# A nanobody against a DUF3850 domain

A tyrosine stood out at this site on the DUF3850 domain-containing protein from Bacillota. It lay on a loop just ahead of a cysteine and two aspartates, beside strands bearing both hydrophobic and acidic side chains. The structures and binding effects described here, however plausible, were computed rather than measured.

Target sequence: MKEHSLKLRQPYYADVESGKKTFEIRKADRNYEVGDVLILEEVECANDLSYRFTGRNLLRRIVYITDFMQRAGYVVLGLEPYCDDYNVGSESLTTVDEVTAYDPHVDKV

Starting nanobody: QVQLVESGGGLVQAEGSLRLSCLVSGDVKRIILLGWYRQAPGKQREFVARITSDDNIVYADSVRGRFTISKDNSKKTLYLQMGSLQPEDTAVYYCRLWNSRSYWGQGTQVTVSS

Here is the predicted structure of the unmutated complex.
């Protein structure tokens, strides 16, 4: 698993943060692989075209990669929120009594 | 449970140096991104520096060349070496860990007298 730091301008950063934008289109100037982590760093662009880091960051995991119909040298990265690895409880996979688990937010409606 | 504990703050004269430490403890399987932030009285918390697991480093412009971020993976400790300190560096300094969520330390006070 590799980590890739990428700058992301404020309007696009906000869209990723909200979950509206679930992808990135980037030059394939590095080896992106499914399972890799993106560190998306918010930047603001000043009038002199310089970038300033705002200090906000998001972590995303690459779950899909395609260059279909892209300009040569560009890829589309499908993203999900990054979650740490964890043990899956073996009991949750063998318990059939939980098929219709009650959820007061869902079941009340 | 993840905890971050900062230390090394204090009172120092202008042009002096301090080294901050942040111990990461608890059930953390992978540390991808660690950073320092600061908050001066009456101001919003601002970015200082961050370091990735593979030692990629970014600094805020206001501290570049004066501060050095580093880590010791075996000790799960993040450091900030602060040099050429000025009164405007006076703030509470916070350690931050990015994971599936963001974790913050309680902060350590740095006061730079003129």
């Amino acid at each position: 698993m590799k980590e890739h730091s990428l700058k992301l301008r404020q309007p696009y950063y906000a869209d990723v943060e909200s979950g509206k934008k679930t992808f990135e289109i980037r030059k394939a100037d590095r080896n992106y692989e499914v399972g890799d982590v993106l560190i998306l760093e918010e930047v603001e662009c000043a009038n002199d075209l310089s970038y300033r880091f705002t200090g906000r960051n998001l972590l995303r995991r690459i779950v899909y990669i395609t260059d279909f119909m892209q300009r040569a040298g560009y890829v589309v990265l499908g993203l999900e929120p990054y979650c740490d690895d964890y043990n899956v409880g073996s009991e949750s996979l063998t318990t059939v009594d939980e098929v219709t688990a009650y959820d007061p937010h869902v079941d009340k409606v | 449970q993840v905890q971050l504990v900062e230390s090394g703050g204090g009172l120092v004269q202008a042009e002096g140096s301090l080294r901050l430490s942040c111990l990461v403890s608890g059930d953390v399987k992978r540390i991808i991104l660690l950073g320092w932030y600061r908050q001066a009285p009456g101001k919003q918390r601002e970015f200082v520096a961050r370091i990735t697991s593979d030692d990629n480093i970014v600094y805020a412009d206001s501290v570049r060349g004066r501060f050095t971020i580093s880590k010791d993976n075996s000790k799960k400790t993040l450091y900030l070496q602060m040099g050429s300190l000025q009164p405007e560096d006076t703030a509470v300094y916070y350690c931050r860990l990015w994971n599936s969520r963001s974790y913050w330390g309680q902060g350590t006070q740095v006061t730079v007298s003129s």

Numbering runs sequentially along each chain, not by an antibody convention. Every mutation was made in the binder, on the running best, which at first was the starting nanobody.

## CDR1 and the target's strands

Round 1 tried L33V in CDR1, where the leucine rested against target N57. The variant was predicted to bind less strongly. It could not be placed reliably on the target, though the shorter valine may have fallen short of N57.

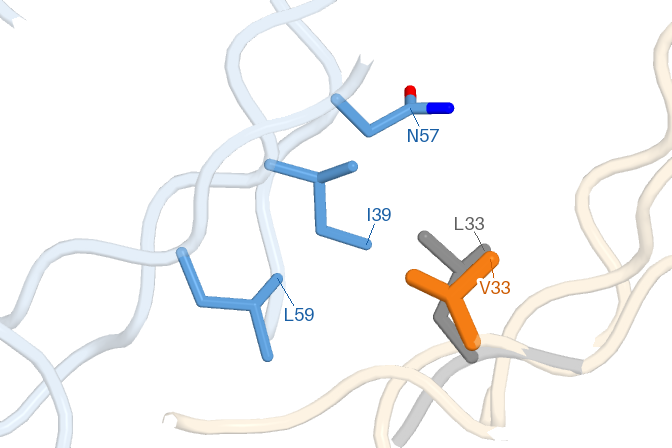
L33V overlaid on the earlier pose near target I39, N57 and L59, with the old side chain gray, the new one orange and target residues blue. These views use one predicted model apiece and draw its polar contacts as dashes; the text follows the consensus of the predictions, so the two can differ.

Round 2 combined L33F+S100Y, replacing that leucine and a CDR3 serine that touched target C83. With both installed, the binder was predicted to be far inferior. No dependable complex emerged. Either ring might have crowded the interface, but the pair could not show which.

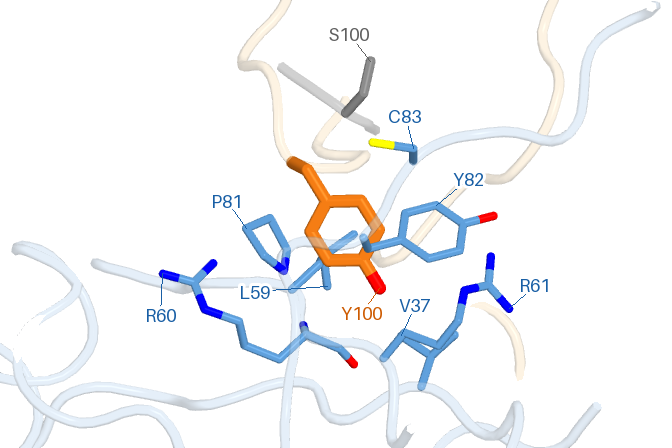
S100Y overlaid on the earlier pose near target L59, Y82 and C83.

Round 3 made R30E+I32V in CDR1. R30 had contacted target M1, while I32 sat among target E3, V37, I39, L59 and Y82. Predicted binding trailed far behind the running best, and the docking was uncertain. Adding negative charge near an acidic surface and shrinking a well-surrounded side chain were both plausible costs.

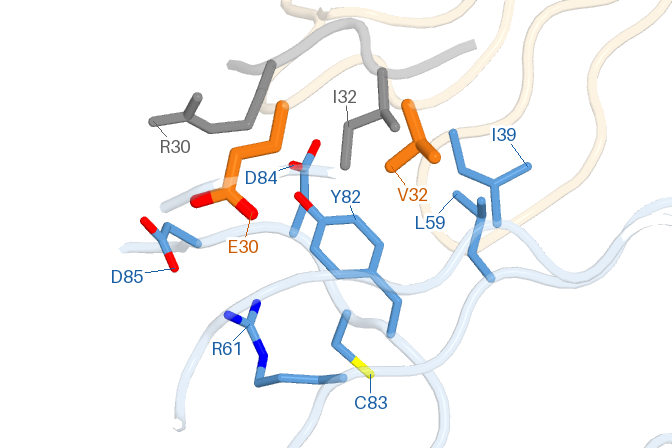
R30E+I32V overlaid on the earlier pose near target I39, L59, Y82 and D85.

## From the E41 salt bridge to CDR3

Round 4 tested R50N in CDR2, where the arginine formed a salt bridge with target E41. The computed call was that binding went down. The variant found no clear pose, plausibly because a short, neutral asparagine could supply neither arginine's reach nor its charge.

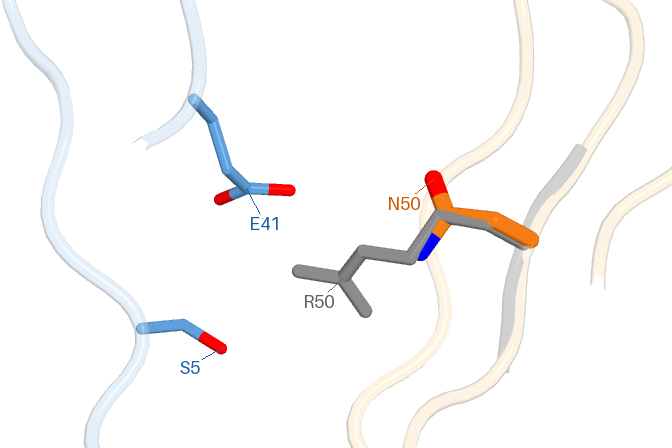
R50N overlaid on the earlier pose near target S5 and E41.

Round 5 introduced N99S in CDR3, where the asparagine lay against target D84 and hydrogen-bonded to it. The modelled outcome was an improvement, and N99S was carried forward. The pose shifted, and serine only grazed target L59 and Y82. Losing a hydrogen bond did not explain the gain, but a smaller residue may have let the loop settle better.

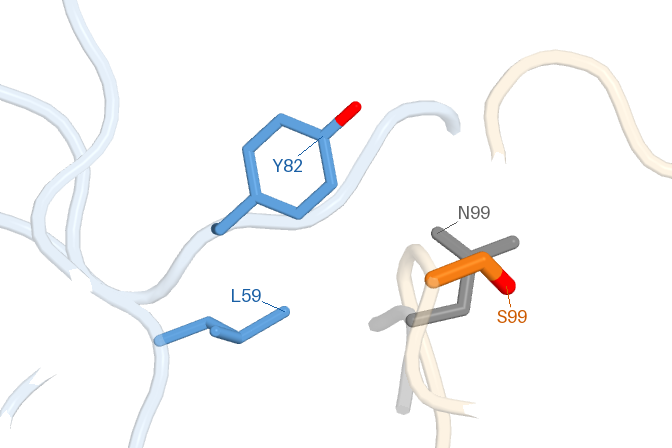
N99S near target L59 and Y82, with the old binder overlaid on the new pose.

Round 6 tried S102I at a CDR3 position with no lasting target contact. This variant was expected to bind less strongly. Isoleucine made no lasting contact either, but the binder moved: its R96 gained a hydrogen bond to target N57, its W98 reached target L58, and its S100 left target C83. These mixed changes gave no clear reason for the decline.

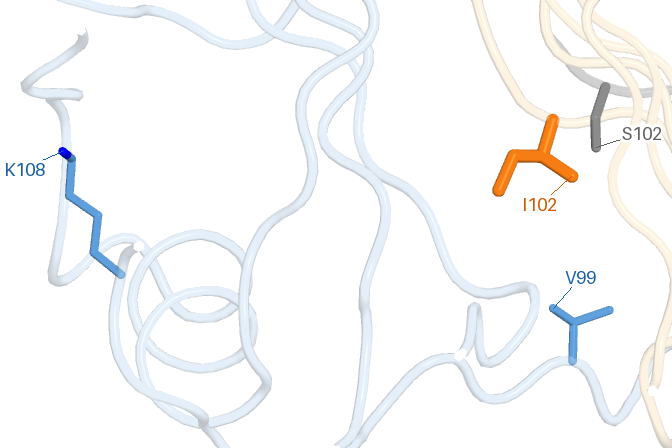
S102I with target V99 and K108.

Round 7 made R96P at the base of CDR3, where the arginine only brushed target E98. With proline installed, the binder was expected to be much inferior. Its position on the target was unresolved. So faint a contact hardly explained the loss; more likely, proline's constrained backbone and missing amide hydrogen disturbed the loop's support.

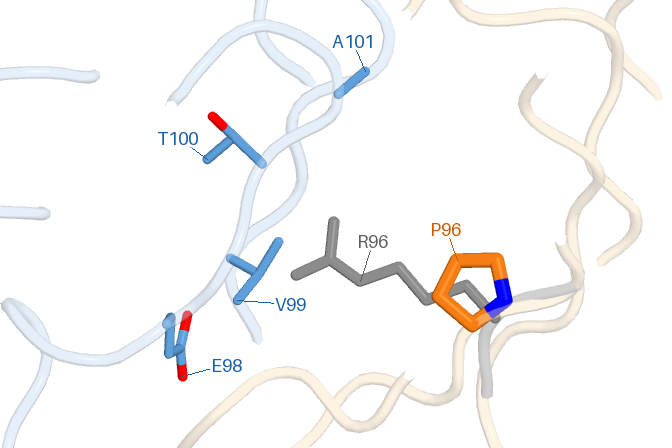
R96P overlaid on the earlier pose near target E98, V99, T100 and A101.

## The hydrophobic patch and its rim

Round 8 paired I32F+W98L. I32 now touched target E3, I39, L59 and Y82, and W98 in CDR3 covered target N57 and L59. Predicted binding surpassed the running best, and both mutations were kept. F32 retained the isoleucine's partners and added target V37, while L98 held both of the tryptophan's. In the shifted pose, binder R30 met target E3, binder R96 hydrogen-bonded to target N57, and binder S100 reached target Y82. Moving aromatic bulk from one loop to the other may have filled the patch better, though neither mutation could be credited alone.

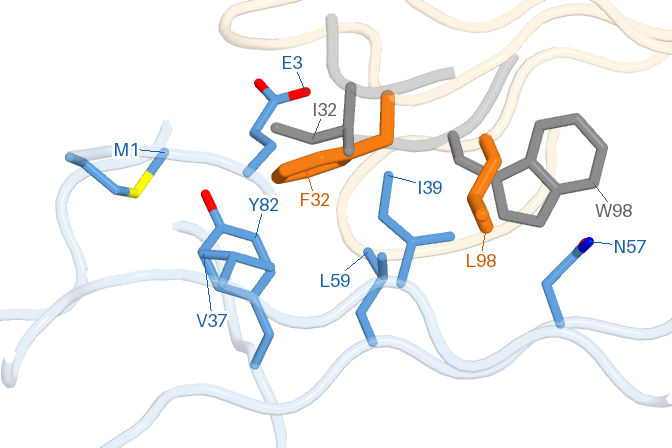
I32F+W98L with target V37, I39, N57, L59 and Y82.

Round 9 combined R50P+S100G. R50 held the salt bridge to target E41, and S100 lay against target Y82 and C83 with a hydrogen bond to D84. The computed call was that binding fell sharply. No trustworthy pose remained. Losing the salt bridge fitted round 4, but proline's rigidity or glycine's flexibility could also have contributed.

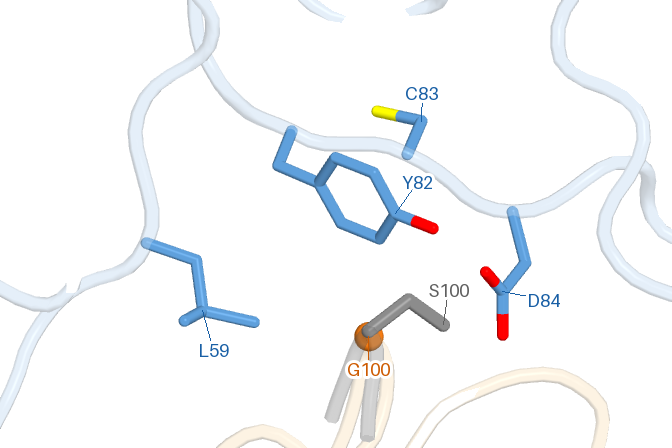
S100G overlaid on the earlier pose near target Y82, C83 and D84.

Round 10 took the same serine, with its contacts on the target's Y82 loop, and made S100A. The modelled outcome was essentially no change, so serine stayed. Alanine touched target Y82 and D84 without the hydrogen bond, suggesting that the hydroxyl was dispensable.

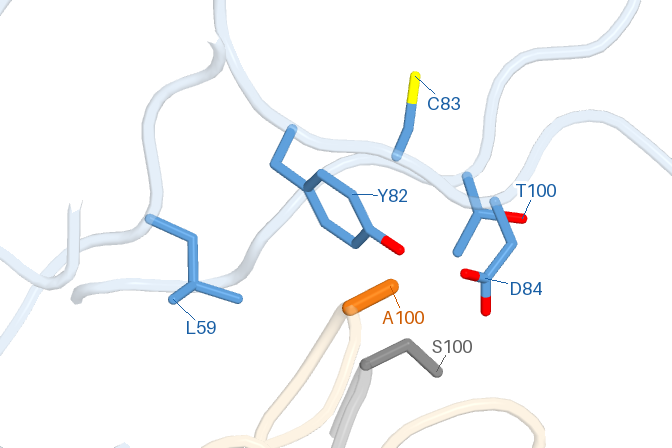
S100A with target Y82, C83 and D84.

Round 11 tried R30Y+S99Y. R30 lay against target M1 and E3, forming a salt bridge with the latter, while S99 skimmed target L59 and D84. The variant was predicted to bind far less strongly. Y30 kept both neighbors, with a hydrogen bond replacing the salt bridge, and Y99 pressed against D84. The pose shifted, separating binder L98 from target N57 and breaking binder S100's hydrogen bond to D84. Either tyrosine might have been responsible.

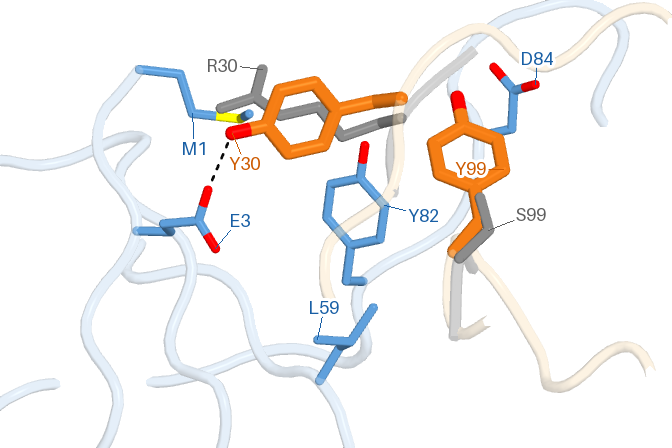
R30Y+S99Y with target M1, E3, L59, Y82 and D84.

Round 12 tested R30Y alone, again replacing the arginine beside target M1 and E3. With it installed, the binder was predicted to be about equivalent, and R30 was retained. Tyrosine touched both residues and hydrogen-bonded to E3, apparently an adequate substitute for the salt bridge. That pointed to S99Y, alone or in combination, as the previous round's problem, consistent with position 99 preferring a small side chain.

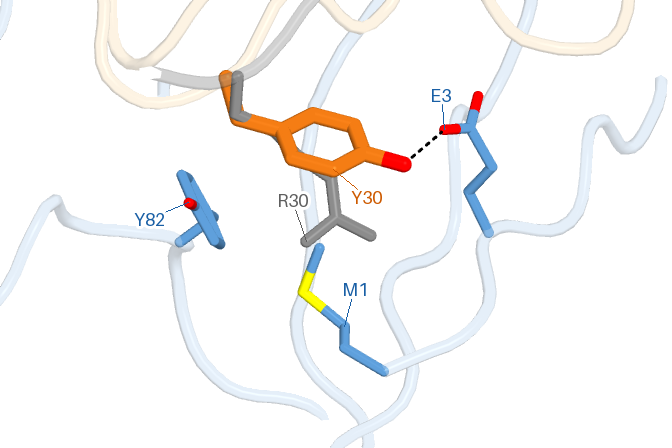
R30Y with target M1, E3 and Y82.

Round 13 made S100Y by itself, where serine met target Y82, C83 and D84. Modelled binding trailed the running best. The pose moved and tyrosine kept only D84, suggesting that the ring was too large to nestle against the loop.

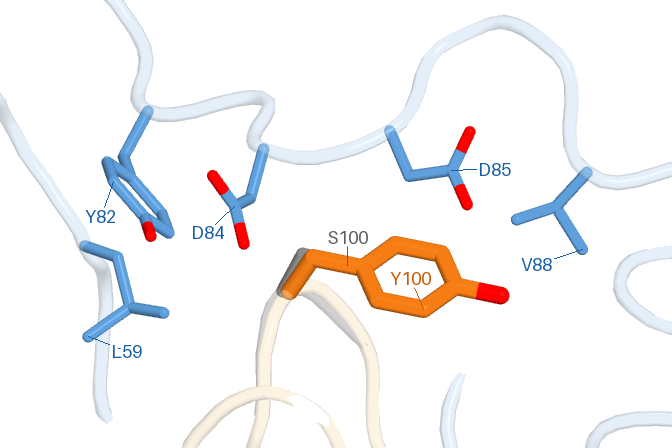
S100Y near target Y82, D84 and D85, with the old binder overlaid on the new pose.

Round 14 combined R30G+L33Q. R30 engaged target M1 and E3, while L33 now only lightly touched target I39, E41 and N57. The computed call was that binding dropped steeply. No reliable arrangement was found. Glycine removed the side chain that paired with E3, and glutamine made a hydrophobic position polar; either could have hurt.

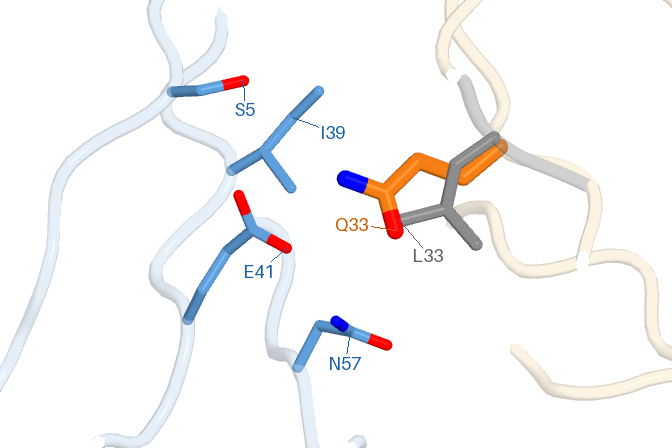
L33Q overlaid on the earlier pose near target I39, E41 and N57.

## CDR2 and the Y82 loop

Round 15 introduced T52D in CDR2, where threonine just grazed target S5. The predicted outcome was little change, and the mutation was not kept. Aspartate made the same faint contact, while binder L33 settled against target I39. The position seemed loose enough to tolerate a charge.

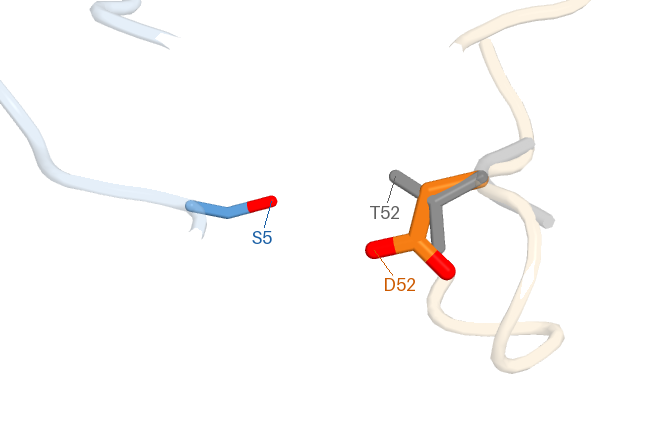
T52D beside target S5.

Round 16 tried S100L, replacing the serine that touched target Y82 and C83 and hydrogen-bonded to D84. The variant was expected to bind less strongly. Leucine contacted all three without the hydrogen bond, the pose shifted, and binder R101 reached target E91. Because alanine had managed without that bond, bulk was the likelier problem.

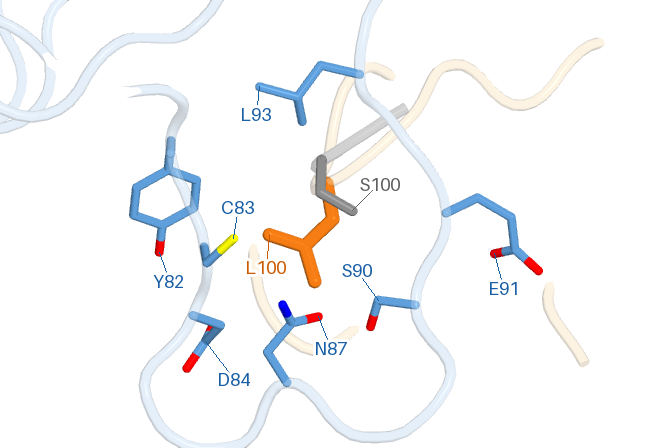
S100L with target Y82, C83, D84 and E91.

Round 17 made T52L at the threonine that skimmed target S5. With leucine installed, the binder was predicted to be superior, and T52L was carried forward. In a shifted pose, leucine lightly touched target S5, I39 and E41. Its longer hydrophobic side chain may have covered the edge of the patch, although such faint contacts explained the gain only partly.

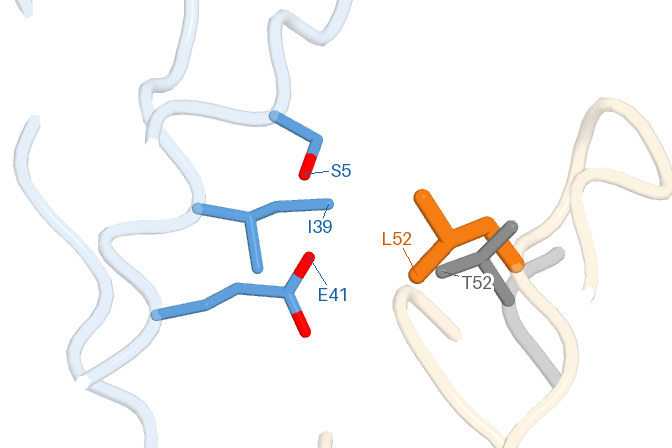
T52L with target S5, I39 and E41.

Round 18 paired S100A+S102D. S100 rested on target Y82 and hydrogen-bonded to D84, while S102 had no persistent partner. Predicted binding resembled that of the running best, so neither mutation was kept. Alanine touched Y82 and D84, aspartate stayed out of steady contact, and the pose shifted, parting binder L98 from target N57. The result agreed with alanine's earlier tolerance at position 100.

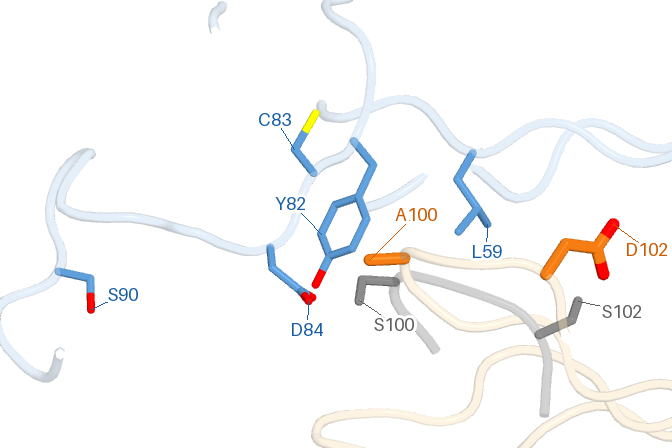
S100A+S102D with target Y82, C83, D84 and S90.

## The whole interface

The best design overall came from round 17 and carried I32F+T52L+W98L+N99S. It was predicted to bind far better than the starting nanobody, and its interface was modelled with confidence.

Final nanobody: QVQLVESGGGLVQAEGSLRLSCLVSGDVKRIFLLGWYRQAPGKQREFVARILSDDNIVYADSVRGRFTISKDNSKKTLYLQMGSLQPEDTAVYYCRLLSSRSYWGQGTQVTVSS

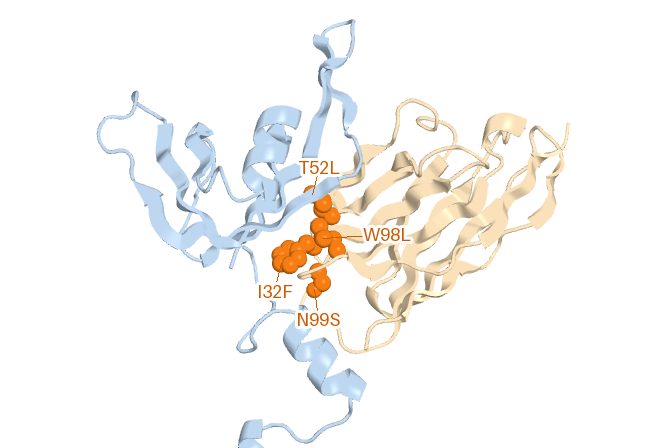
The final complex, with the target pale blue, the binder pale orange and side chains that differ from the start as orange spheres.

The predictions favored hydrophobic cover for target V37, I39, L59 and Y82. Binder F32 spanned that patch with L98 beside it on L59, a pairing tested only together. Leucine was also preferred over valine at binder position 33, and over threonine or aspartate at 52.

Around the patch, the models favored partners for the target's acids. Binder R50 paired with E41, and both variants lacking it were predicted to fare worse. Target E3 took a hydrogen bond from binder S53 and accepted either arginine or tyrosine at binder position 30. Other contacts were never varied: binder K29 paired with target D85, binder Y37 hydrogen-bonded to the backbone of target G55, and binder F47 and V58 lay against target F53. Binder R96 ended up hydrogen-bonded to target G55 and N57.

Facing the target's Y82 loop, the predictions favored small side chains: serine at binder position 99, and serine or alanine at 100. They argued against bulk at either position, isoleucine at 102, proline at 96, and giving up the arginine at 50.